# Redesigning a minibinder for shikimate kinase

The starting design is a 63-residue minibinder with two helices, modelled against shikimate kinase from Microbacteriaceae.

Target sequence: MTSPADGVGAVVLVGPMGAGKTSIGRRVARALALPFTDTDAEIVRAHGPIADIFVRDGEERFRALERDAVRTAVERPGVVALGGGAVLAPETRALLRAHRVVLLDVDETAIAHRIRGQKRPLLNGGTDPVAEWKRIRDARAPLYAEVADAVFDTSRGPTQGAVDRIVAWVRGEGPADHEPSARTARTEEDT

Starting binder: MEFTESTYDFFFEQIFDLIEKIIELMDSPDEEERREMLPEALAELDSLSDVFFKFMRQYRKKR

A model of the two together, with the target as the first chain:
């Protein structure tokens, strides 16, 4: 149950593709007895397949729907999983500052193992899929660090382990796995 | 429609997330859910891959 003393309505999960935002988020919501929202799923429910929206109406239309879906989802107590690119919008990052934001992180070794047998659909460009995953994750890493209050590593171990640690943190009963970008977040010299 | 780096990243991410969902469904102990949802997910993957493939030439020429 979200503490009234925190002044927040939602627990928001962000992170790169493959980090487990939806599967972990659903289990965290269940353990906390809160609703679960996947903002990409909400866009699909309301507007149809995201690829069709993108092709028909363009990227900016999709990004506008994405911003609205996040705004609506965080208005109530719940666990909210964001698409990996949602943090690209400055308006979304500003909104997230009022909520508890959990970054789910995953390393490239774990990603390489996950897609070892499933590389074929991702090889359309002739580029190493792990390298492309890393490029996209690294470009977004400063944005994830900007919004996150806590970081949890999902690279190893069973999914339930990460769920239990996140639930404990939300309840004030356990630590995060890492400080949010501890090395870059220590830019107190920036004034 | 122009196939930019942002568009490439978008479709790459969608395909990646769908692969993750398919793997999750294949490992699910709920056989009825798997039977209902897996064919639909596989068809969606095929469709997304076709769109990605068709636009990939424009992106590759810019890289």
């Amino acid at each position: 149950m979200t503490s009234p003393a925190d002044g927040v309505g939602a627990v928001v999960l962000v992170g790169p593709m493959g980090a487990g935002k939806t599967s972990i988020g659903r289990r965290v919501a269940r353990a906390l007895a809160l609703p679960f929202t996947d903002t990409d799923a909400e866009i699909v429910r309301a507007h149809g397949p995201i690829a069709d929206i993108f092709v028909r109406d363009g990227e900016e239309r999709f990004r506008a729907l994405e911003r609205d879906a996040v705004r609506t989802a965080v208005e109530r107590p719940g666990v909210v999983a964001l698409g990996g690119g949602a943090v690209l919008a400055p308006e979304t990052r500003a909104l997230l500052r009022a909520h508890r934001v959990v970054l789910l992180d995953v390393d490239e070794t774990a990603i390489a193992h996950r897609i070892r047998g499933q590389k074929r659909p991702l090889l359309n460009g002739g580029t190493d899929p792990v390298a492309e995953w890393k490029r996209i994750r690294d470009a977004r890493a400063p944005l994830y660090a900007e919004v996150a209050d806590a970081v949890f590593d999902t690279s190893r171990g069973p999914t339930q382990g990460a769920v239990d640690r996140i639930v404990a943190w939300v309840r004030g009963e356990g630590p995060a796995d890492h400080e949010p970008s501890a090395r870059t977040a220590r830019t107190e010299e920036d004034t | 429609m122009e196939f930019t780096e942002s568009t490439y990243d978008f479709f790459f991410e969608q395909i990646f997330d769908l692969i993750e969902k398919i793997i999750e469904l294949m490992d699910s102990p709920d056989e009825e859910e798997r039977r209902e949802m897996l064919p639909e997910a596989l068809a969606e993957l095929d469709s997304l891959s076709d769109v990605f493939f068709k636009f990939m030439r424009q992106y590759r020429k810019k890289r």

The first helix supplies most of the interface. Binder F10 and F11 rest on a patch around target F54, while binder F12 and F16 meet a second patch that includes target M17, L122 and W133. Salt bridges link binder E5 and D9 to target R135, and binder E13 to target R140. The second helix touches more sparingly.

Each variant is compared with the template, meaning the best design so far. All structures and binding effects here are computed estimates, and confirming them would take experiments.

## S49N

Does S49N leave the target bound more firmly than the starting design does? No, just as firmly, by prediction. On the second helix, serine and the larger asparagine both only graze target P121. The starting design remains the template.

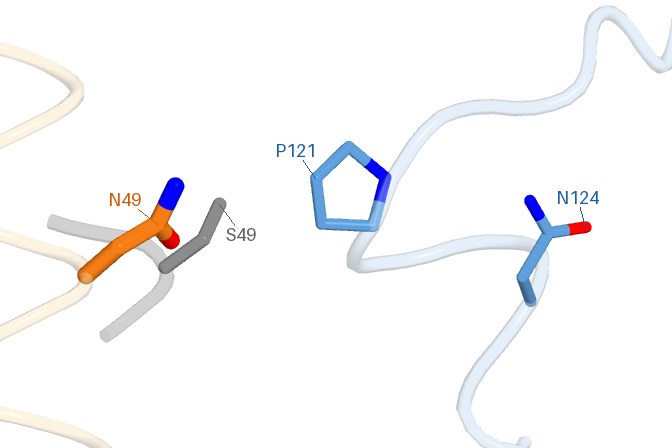
S49N near target P121 and N124, with the old side chain gray, the new one orange and target residues blue. Throughout, dashed lines are the polar contacts of just the one model drawn; the text counts only contacts that most of the models share.

## T7N

Imagine a binder that differs from the template only by T7N. How would its affinity compare? It is predicted to be higher.

Threonine, on the first helix, rests against target F54. Asparagine keeps that contact and adds side-chain and backbone hydrogen bonds to target E59. Its amide probably reaches the carboxylate more readily than threonine's hydroxyl can. Elsewhere, binder I23 settles against target Q118. T7N is carried forward.

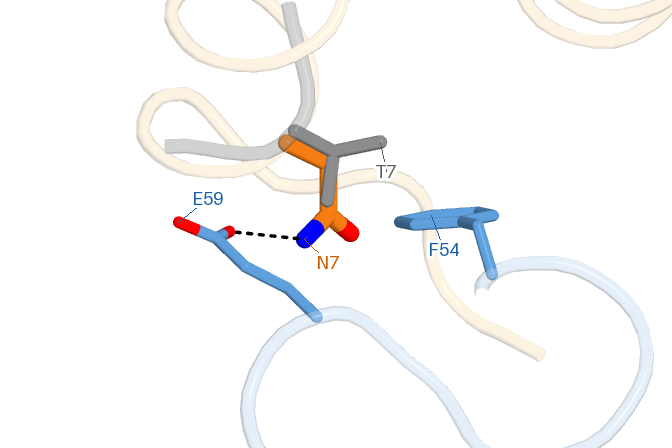
T7N with target F54 and E59.

## S47L

Is S47L beneficial, detrimental or neutral? Neutral, in the model. Serine on the second helix hardly reaches target A51, whereas leucine lies against target P49. The new hydrophobic contact brings no evident gain, and serine stays.

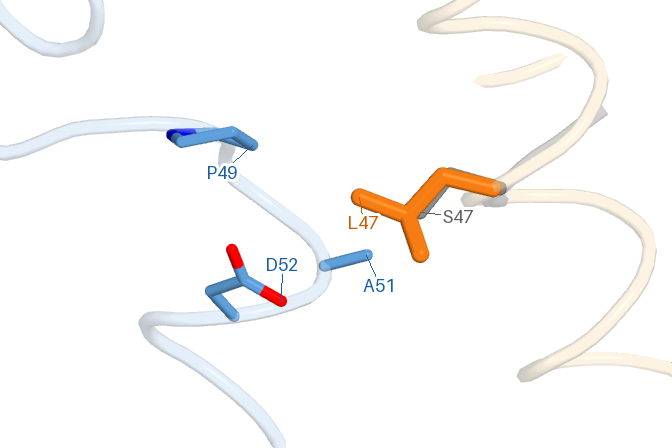
S47L beside target P49, A51 and D52.

## D17N/E24K

What does D17N/E24K do to binding? Predicted binding is unaltered. On the first helix, D17N removes a negative charge close to target D40, while lysine at position 24 keeps glutamate's hydrogen bond to target S23. Binder E13 loses a hydrogen bond to the backbone of target G85. The effects may be small or may cancel, and neither change is kept.

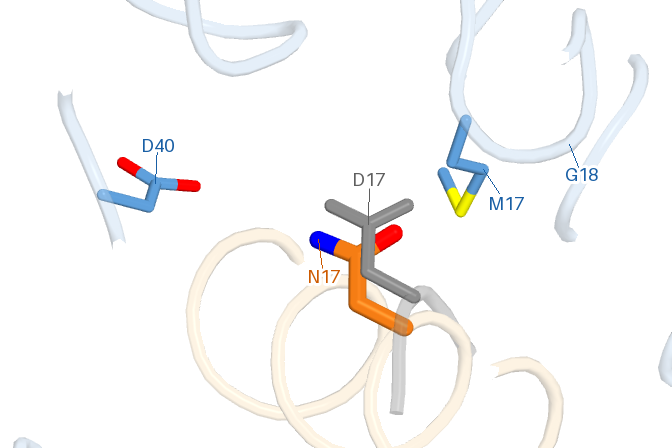
D17N near target M17, G18 and D40.

## E20S/E24F

Does E20S/E24F favor binding or disfavor it? The prediction favors it.

At position 20, a glutamate lying against target G18 gives way to a serine that only brushes it. One helical turn along, phenylalanine trades a hydrogen bond to target S23 for packing against target G20 and S23. Binder D17 gains contact with target M17 and a hydrogen bond to the backbone of target G18, and binder S28 bonds to target R27. Meanwhile, binder E13 and Q14 lose their respective bond to target G84 and packing against target I50.

This glycine-rich stretch may prefer uncharged neighbors at these positions, though neither change can claim the credit alone. Both join the template.

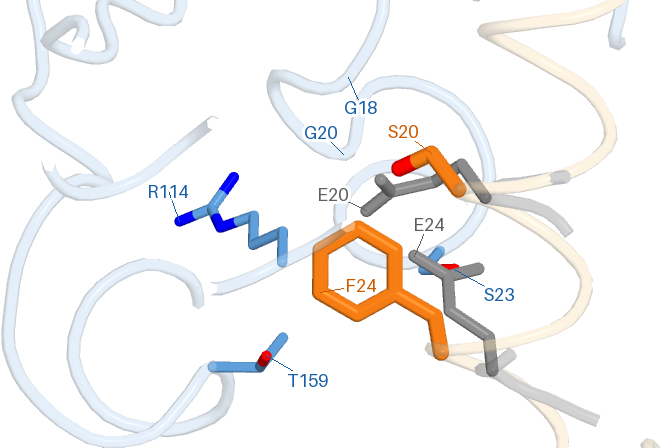
E20S/E24F with target G18, G20 and S23.

## I19Q

Is the I19Q variant a stronger binder than the template, or a weaker one? Neither; it is expected to bind equivalently. Isoleucine on the first helix contacts target L123, while glutamine lies against target Q118 and hydrogen-bonds to the backbone of target R120. Contacts with target R27 and E132 are lost elsewhere, perhaps offsetting the new bond. Isoleucine stays.

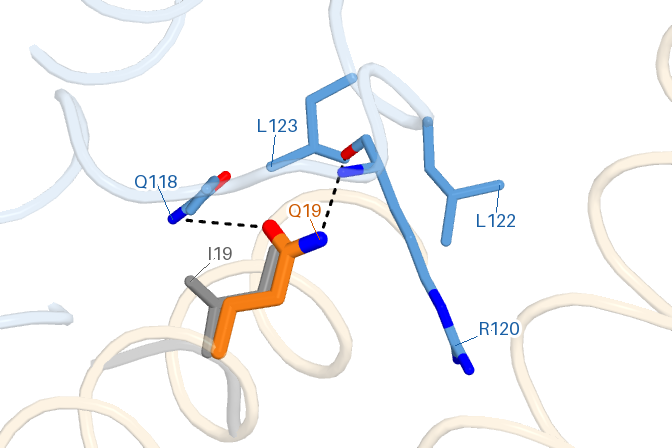
I19Q among target Q118, R120, L122 and L123.

## F16Y

Does F16Y hold the target more firmly? No, less firmly, according to the model.

Phenylalanine sits midway along the first helix, among target M17, G18, I111, I115, L123 and W133. Tyrosine loses target G18, L123 and W133, and binder I15 comes away from target L122. The added hydroxyl is probably hard to accommodate in this largely nonpolar pocket. The template keeps F16.

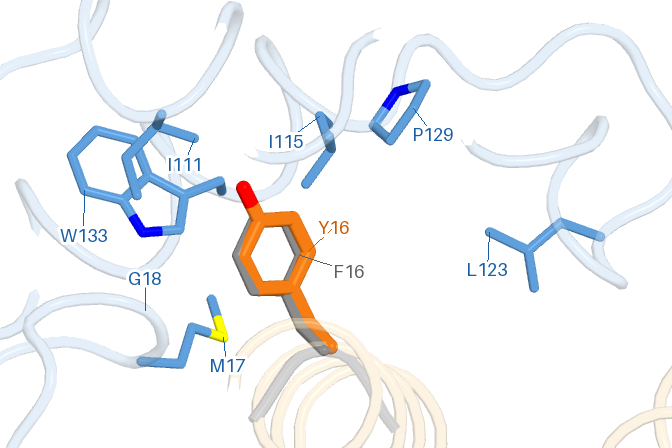
F16Y with target M17, I111, I115, L123 and W133.

## F11D

Suppose the only change is F11D. How would affinity compare? Predicted affinity is far lower.

The first-helix phenylalanine lies against target F54, which the short, charged aspartate scarcely reaches. Binder N7 also loses a hydrogen bond to target E59, and binder L48 leaves target I50. The aromatic pairing may steady this whole region, and it is retained.

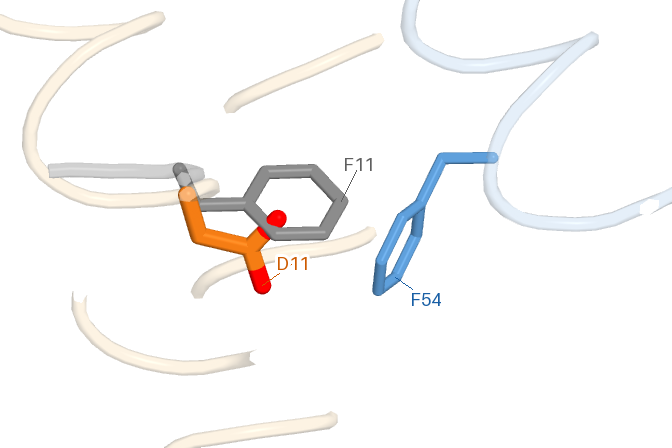
F11D beside target F54.

## N7Y/Y8G

Which label fits N7Y/Y8G: beneficial, detrimental or neutral? Strongly detrimental, by prediction.

Tyrosine at position 7 still touches target F54 but gives up the hydrogen bonds to target E59. Glycine at position 8 has no side chain to rest on target E132, and may also loosen the first helix. Binder L48 and V51 lose contact with target I50 and V55, respectively. The blame cannot be divided, and both changes are dropped.

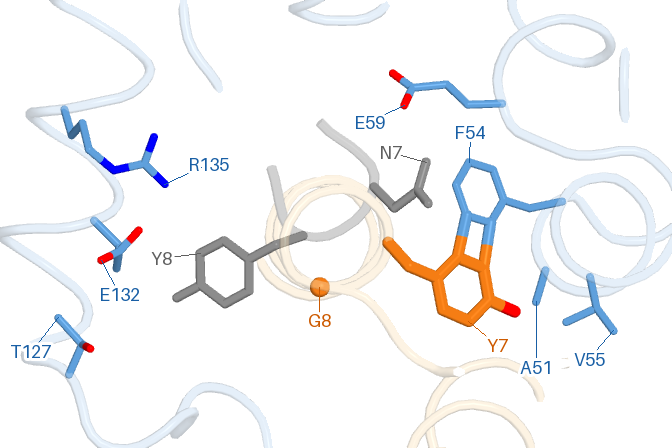
N7Y/Y8G with target F54, E59 and E132.

## F10L/L48F

What is the consequence of F10L/L48F? Computed binding is reduced.

On the first helix, leucine keeps F10's contacts with target E59 and F62 but loses target I50 and F54. On the second, phenylalanine at position 48 meets target I50 and A51, just as leucine does. Poorer filling at position 10 is a plausible cause, despite new hydrogen bonds elsewhere, but neither change is tested alone. The template stands.

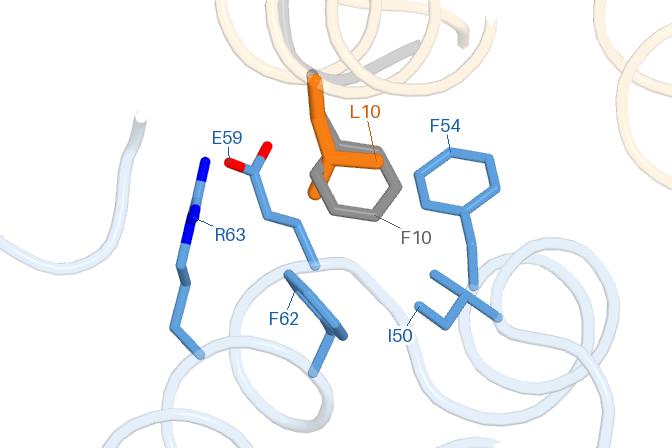
F10L among target I50, F54, E59 and F62.

## M1R/F11N

Does M1R/F11N favor binding or disfavor it? It heavily disfavors it in the model.

The binder's terminal methionine rests on target F54, whereas arginine finds no lasting partner. Asparagine at position 11 still reaches target F54, but offers a small polar amide in place of a ring. Hydrogen bonds to target G18 and R27 disappear, while contacts with target E132 and I50 form. The result echoes F11D, although M1R may contribute. Neither is kept.

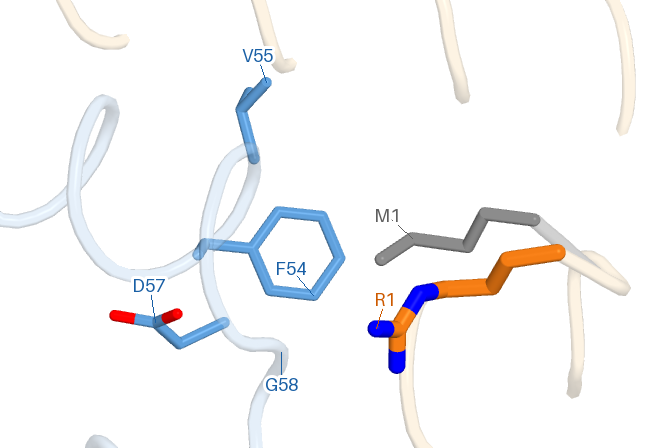
M1R near target F54 and V55.

## E13T/M37Y

Is E13T/M37Y a stronger binder or a weaker one? A stronger one, by prediction.

Threonine on the first helix preserves packing against target M17 and G84. It replaces glutamate's salt bridge to target R140 with a hydrogen bond, and forgoes the bond to the backbone of target G85. On the second helix, tyrosine takes over methionine's contact with target R26. Binder Y8 and Q14 gain hydrogen bonds to target E132 and D40, and binder L45 meets target R120.

A compact residue may seat the first helix better, and an aromatic face may suit the arginine, but their contributions are not separated. Both changes are carried forward.

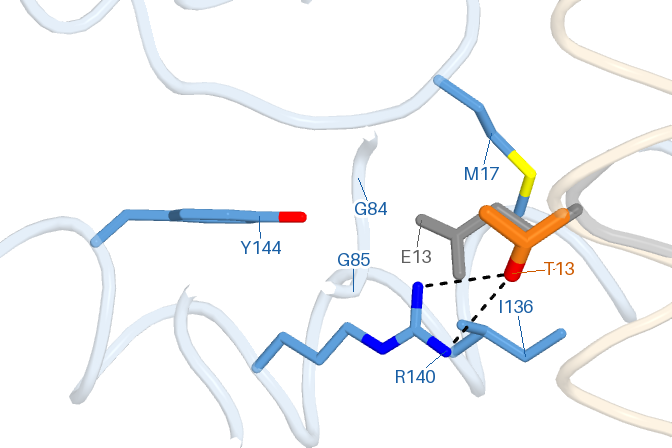
E13T with target M17, G84, G85 and R140.

## D17S/I19Q

Is the target bound more firmly with D17S/I19Q? No, just as firmly in the model. Serine removes the like charge beside target D40 but loses most of the contact with target M17. Glutamine exchanges isoleucine's packing against target R120, L122 and L123 for packing and a hydrogen bond with target Q118. These trades appear to balance, and the template is unchanged.

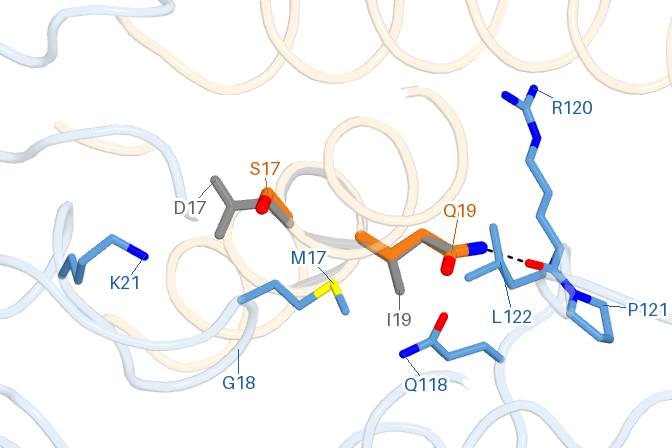
D17S/I19Q near target M17, Q118, R120 and L122.

## D17S

How would affinity compare with D17S alone? It is predicted to be roughly unchanged. Again, relief from repulsion by target D40 may be offset by poorer packing against target M17. Binder Y8, T13 and I19 also shed contacts. Aspartate stays.

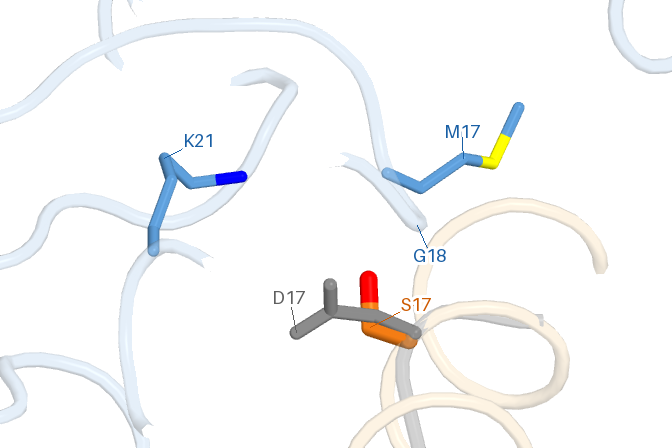
D17S beside target M17, G18 and K21.

## K21Q

Is K21Q beneficial, detrimental or neutral? The prediction is neutral. Glutamine on the first helix keeps lysine's contact with target T22 but cannot form its salt bridge to target D38. Binder D17 is also no longer close to the like charge of target D40, which may compensate. The template keeps lysine.

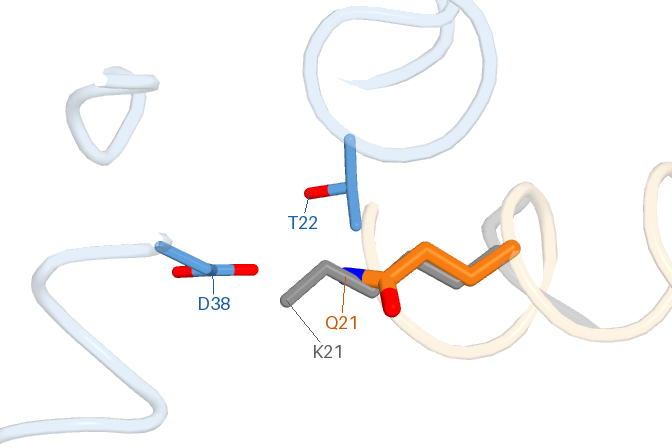
K21Q with target T22 and D38.

## S6E/K21H

What happens to binding with S6E/K21H? It is predicted to fall.

Early in the first helix, serine's hydrogen bond to target E59 becomes a close meeting of negative charges, and binder N7 loses its backbone bond to that same residue. Histidine keeps contact with target T22 but loses the salt bridge to target D38. The bridge from binder D30 to target R30 also goes.

Since K21Q tolerates losing the bridge to target D38, S6E is the likelier cause, though histidine is not ruled out. Both are dropped.

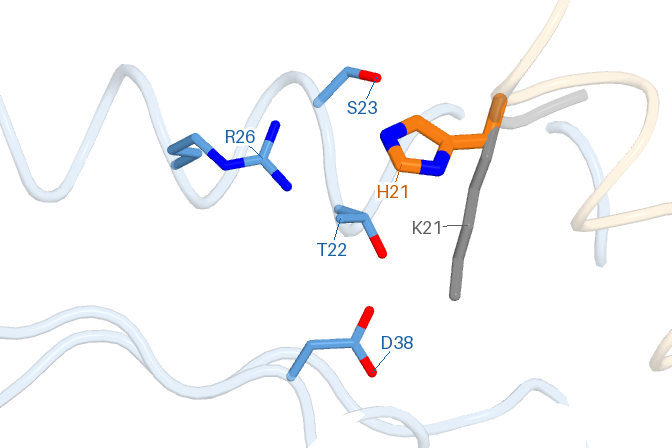
K21H near target T22, R26 and D38.

## S28N

Does S28N favor binding or disfavor it? Neither, the model suggests. In the loop between the helices, serine hydrogen-bonds to target R27, which asparagine only skims. Target R30 switches its salt bridge from binder D30 to binder E33, suggesting an adaptable edge of the interface. Serine stays.

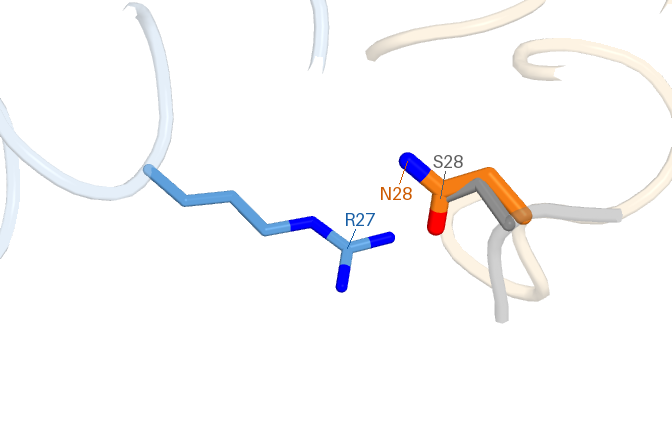
S28N beside target R27.

## F24L

Is the F24L variant stronger or weaker than the template? Neither; its predicted binding is equivalent. Leucine only grazes target G20 and S23, where phenylalanine lies snugly. Contacts with target G18 and R30 lapse too, as does the like-charge approach to target D40. The ring seems dispensable, so the earlier E20S/E24F gain may owe more to removing one or both glutamates. F24 stays.

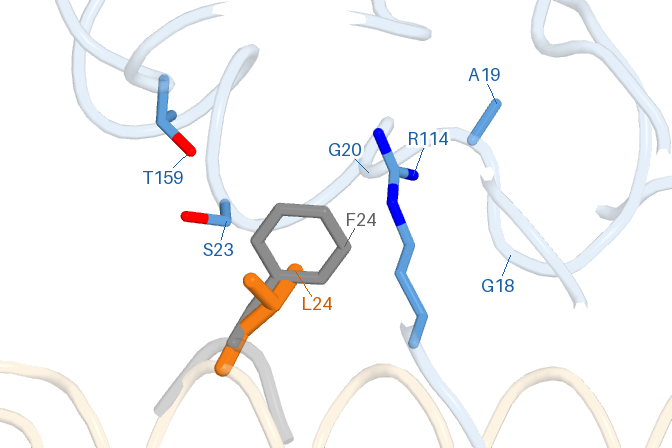
F24L with target G18, G20 and S23.

## The resulting design

The best design carries T7N/E13T/E20S/E24F/M37Y. It is predicted to bind far better than the starting design, and its interface is modelled with confidence.

Final binder: MEFTESNYDFFFTQIFDLISKIIFLMDSPDEEERREYLPEALAELDSLSDVFFKFMRQYRKKR

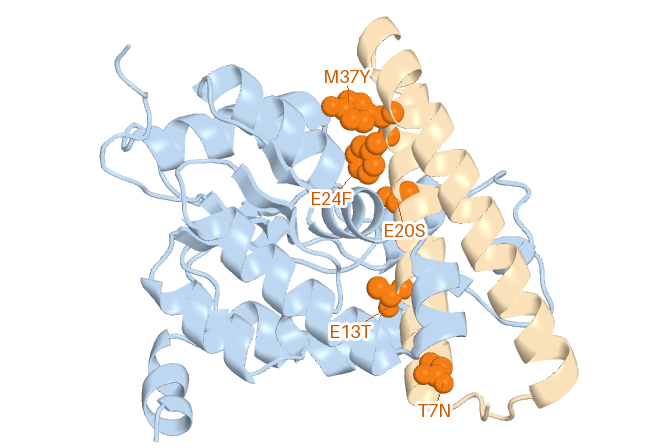
The final complex, with the target pale blue, the binder pale orange and side chains that differ from the start as orange spheres.

## What this target wants

The predictions favor an aromatic face on the first helix: binder F10 and F11 against target F54, and binder F16 in the pocket around target M17 and W133. Binder F12 also packs extensively, though no variant tests it. Avoid a hydroxyl on the ring at position 16 and, especially, small polar or charged residues at 11. Shrinking position 10 also looks risky.

Beside target E59, the predictions favor neutral hydrogen-bond donors, serine at binder position 6 and asparagine at 7. An acid at 6 is best avoided, as is the N7Y/Y8G pair.

Farther along, they favor replacing glutamates with small polar residues at binder positions 13 and 20 and a hydrophobic one at 24, along with tyrosine at 37, though these gains come from paired changes. Binder positions 17, 19, 28, 47 and 49 tolerate the substitutions tried, as does 21 with glutamine, but none of those improves predicted binding.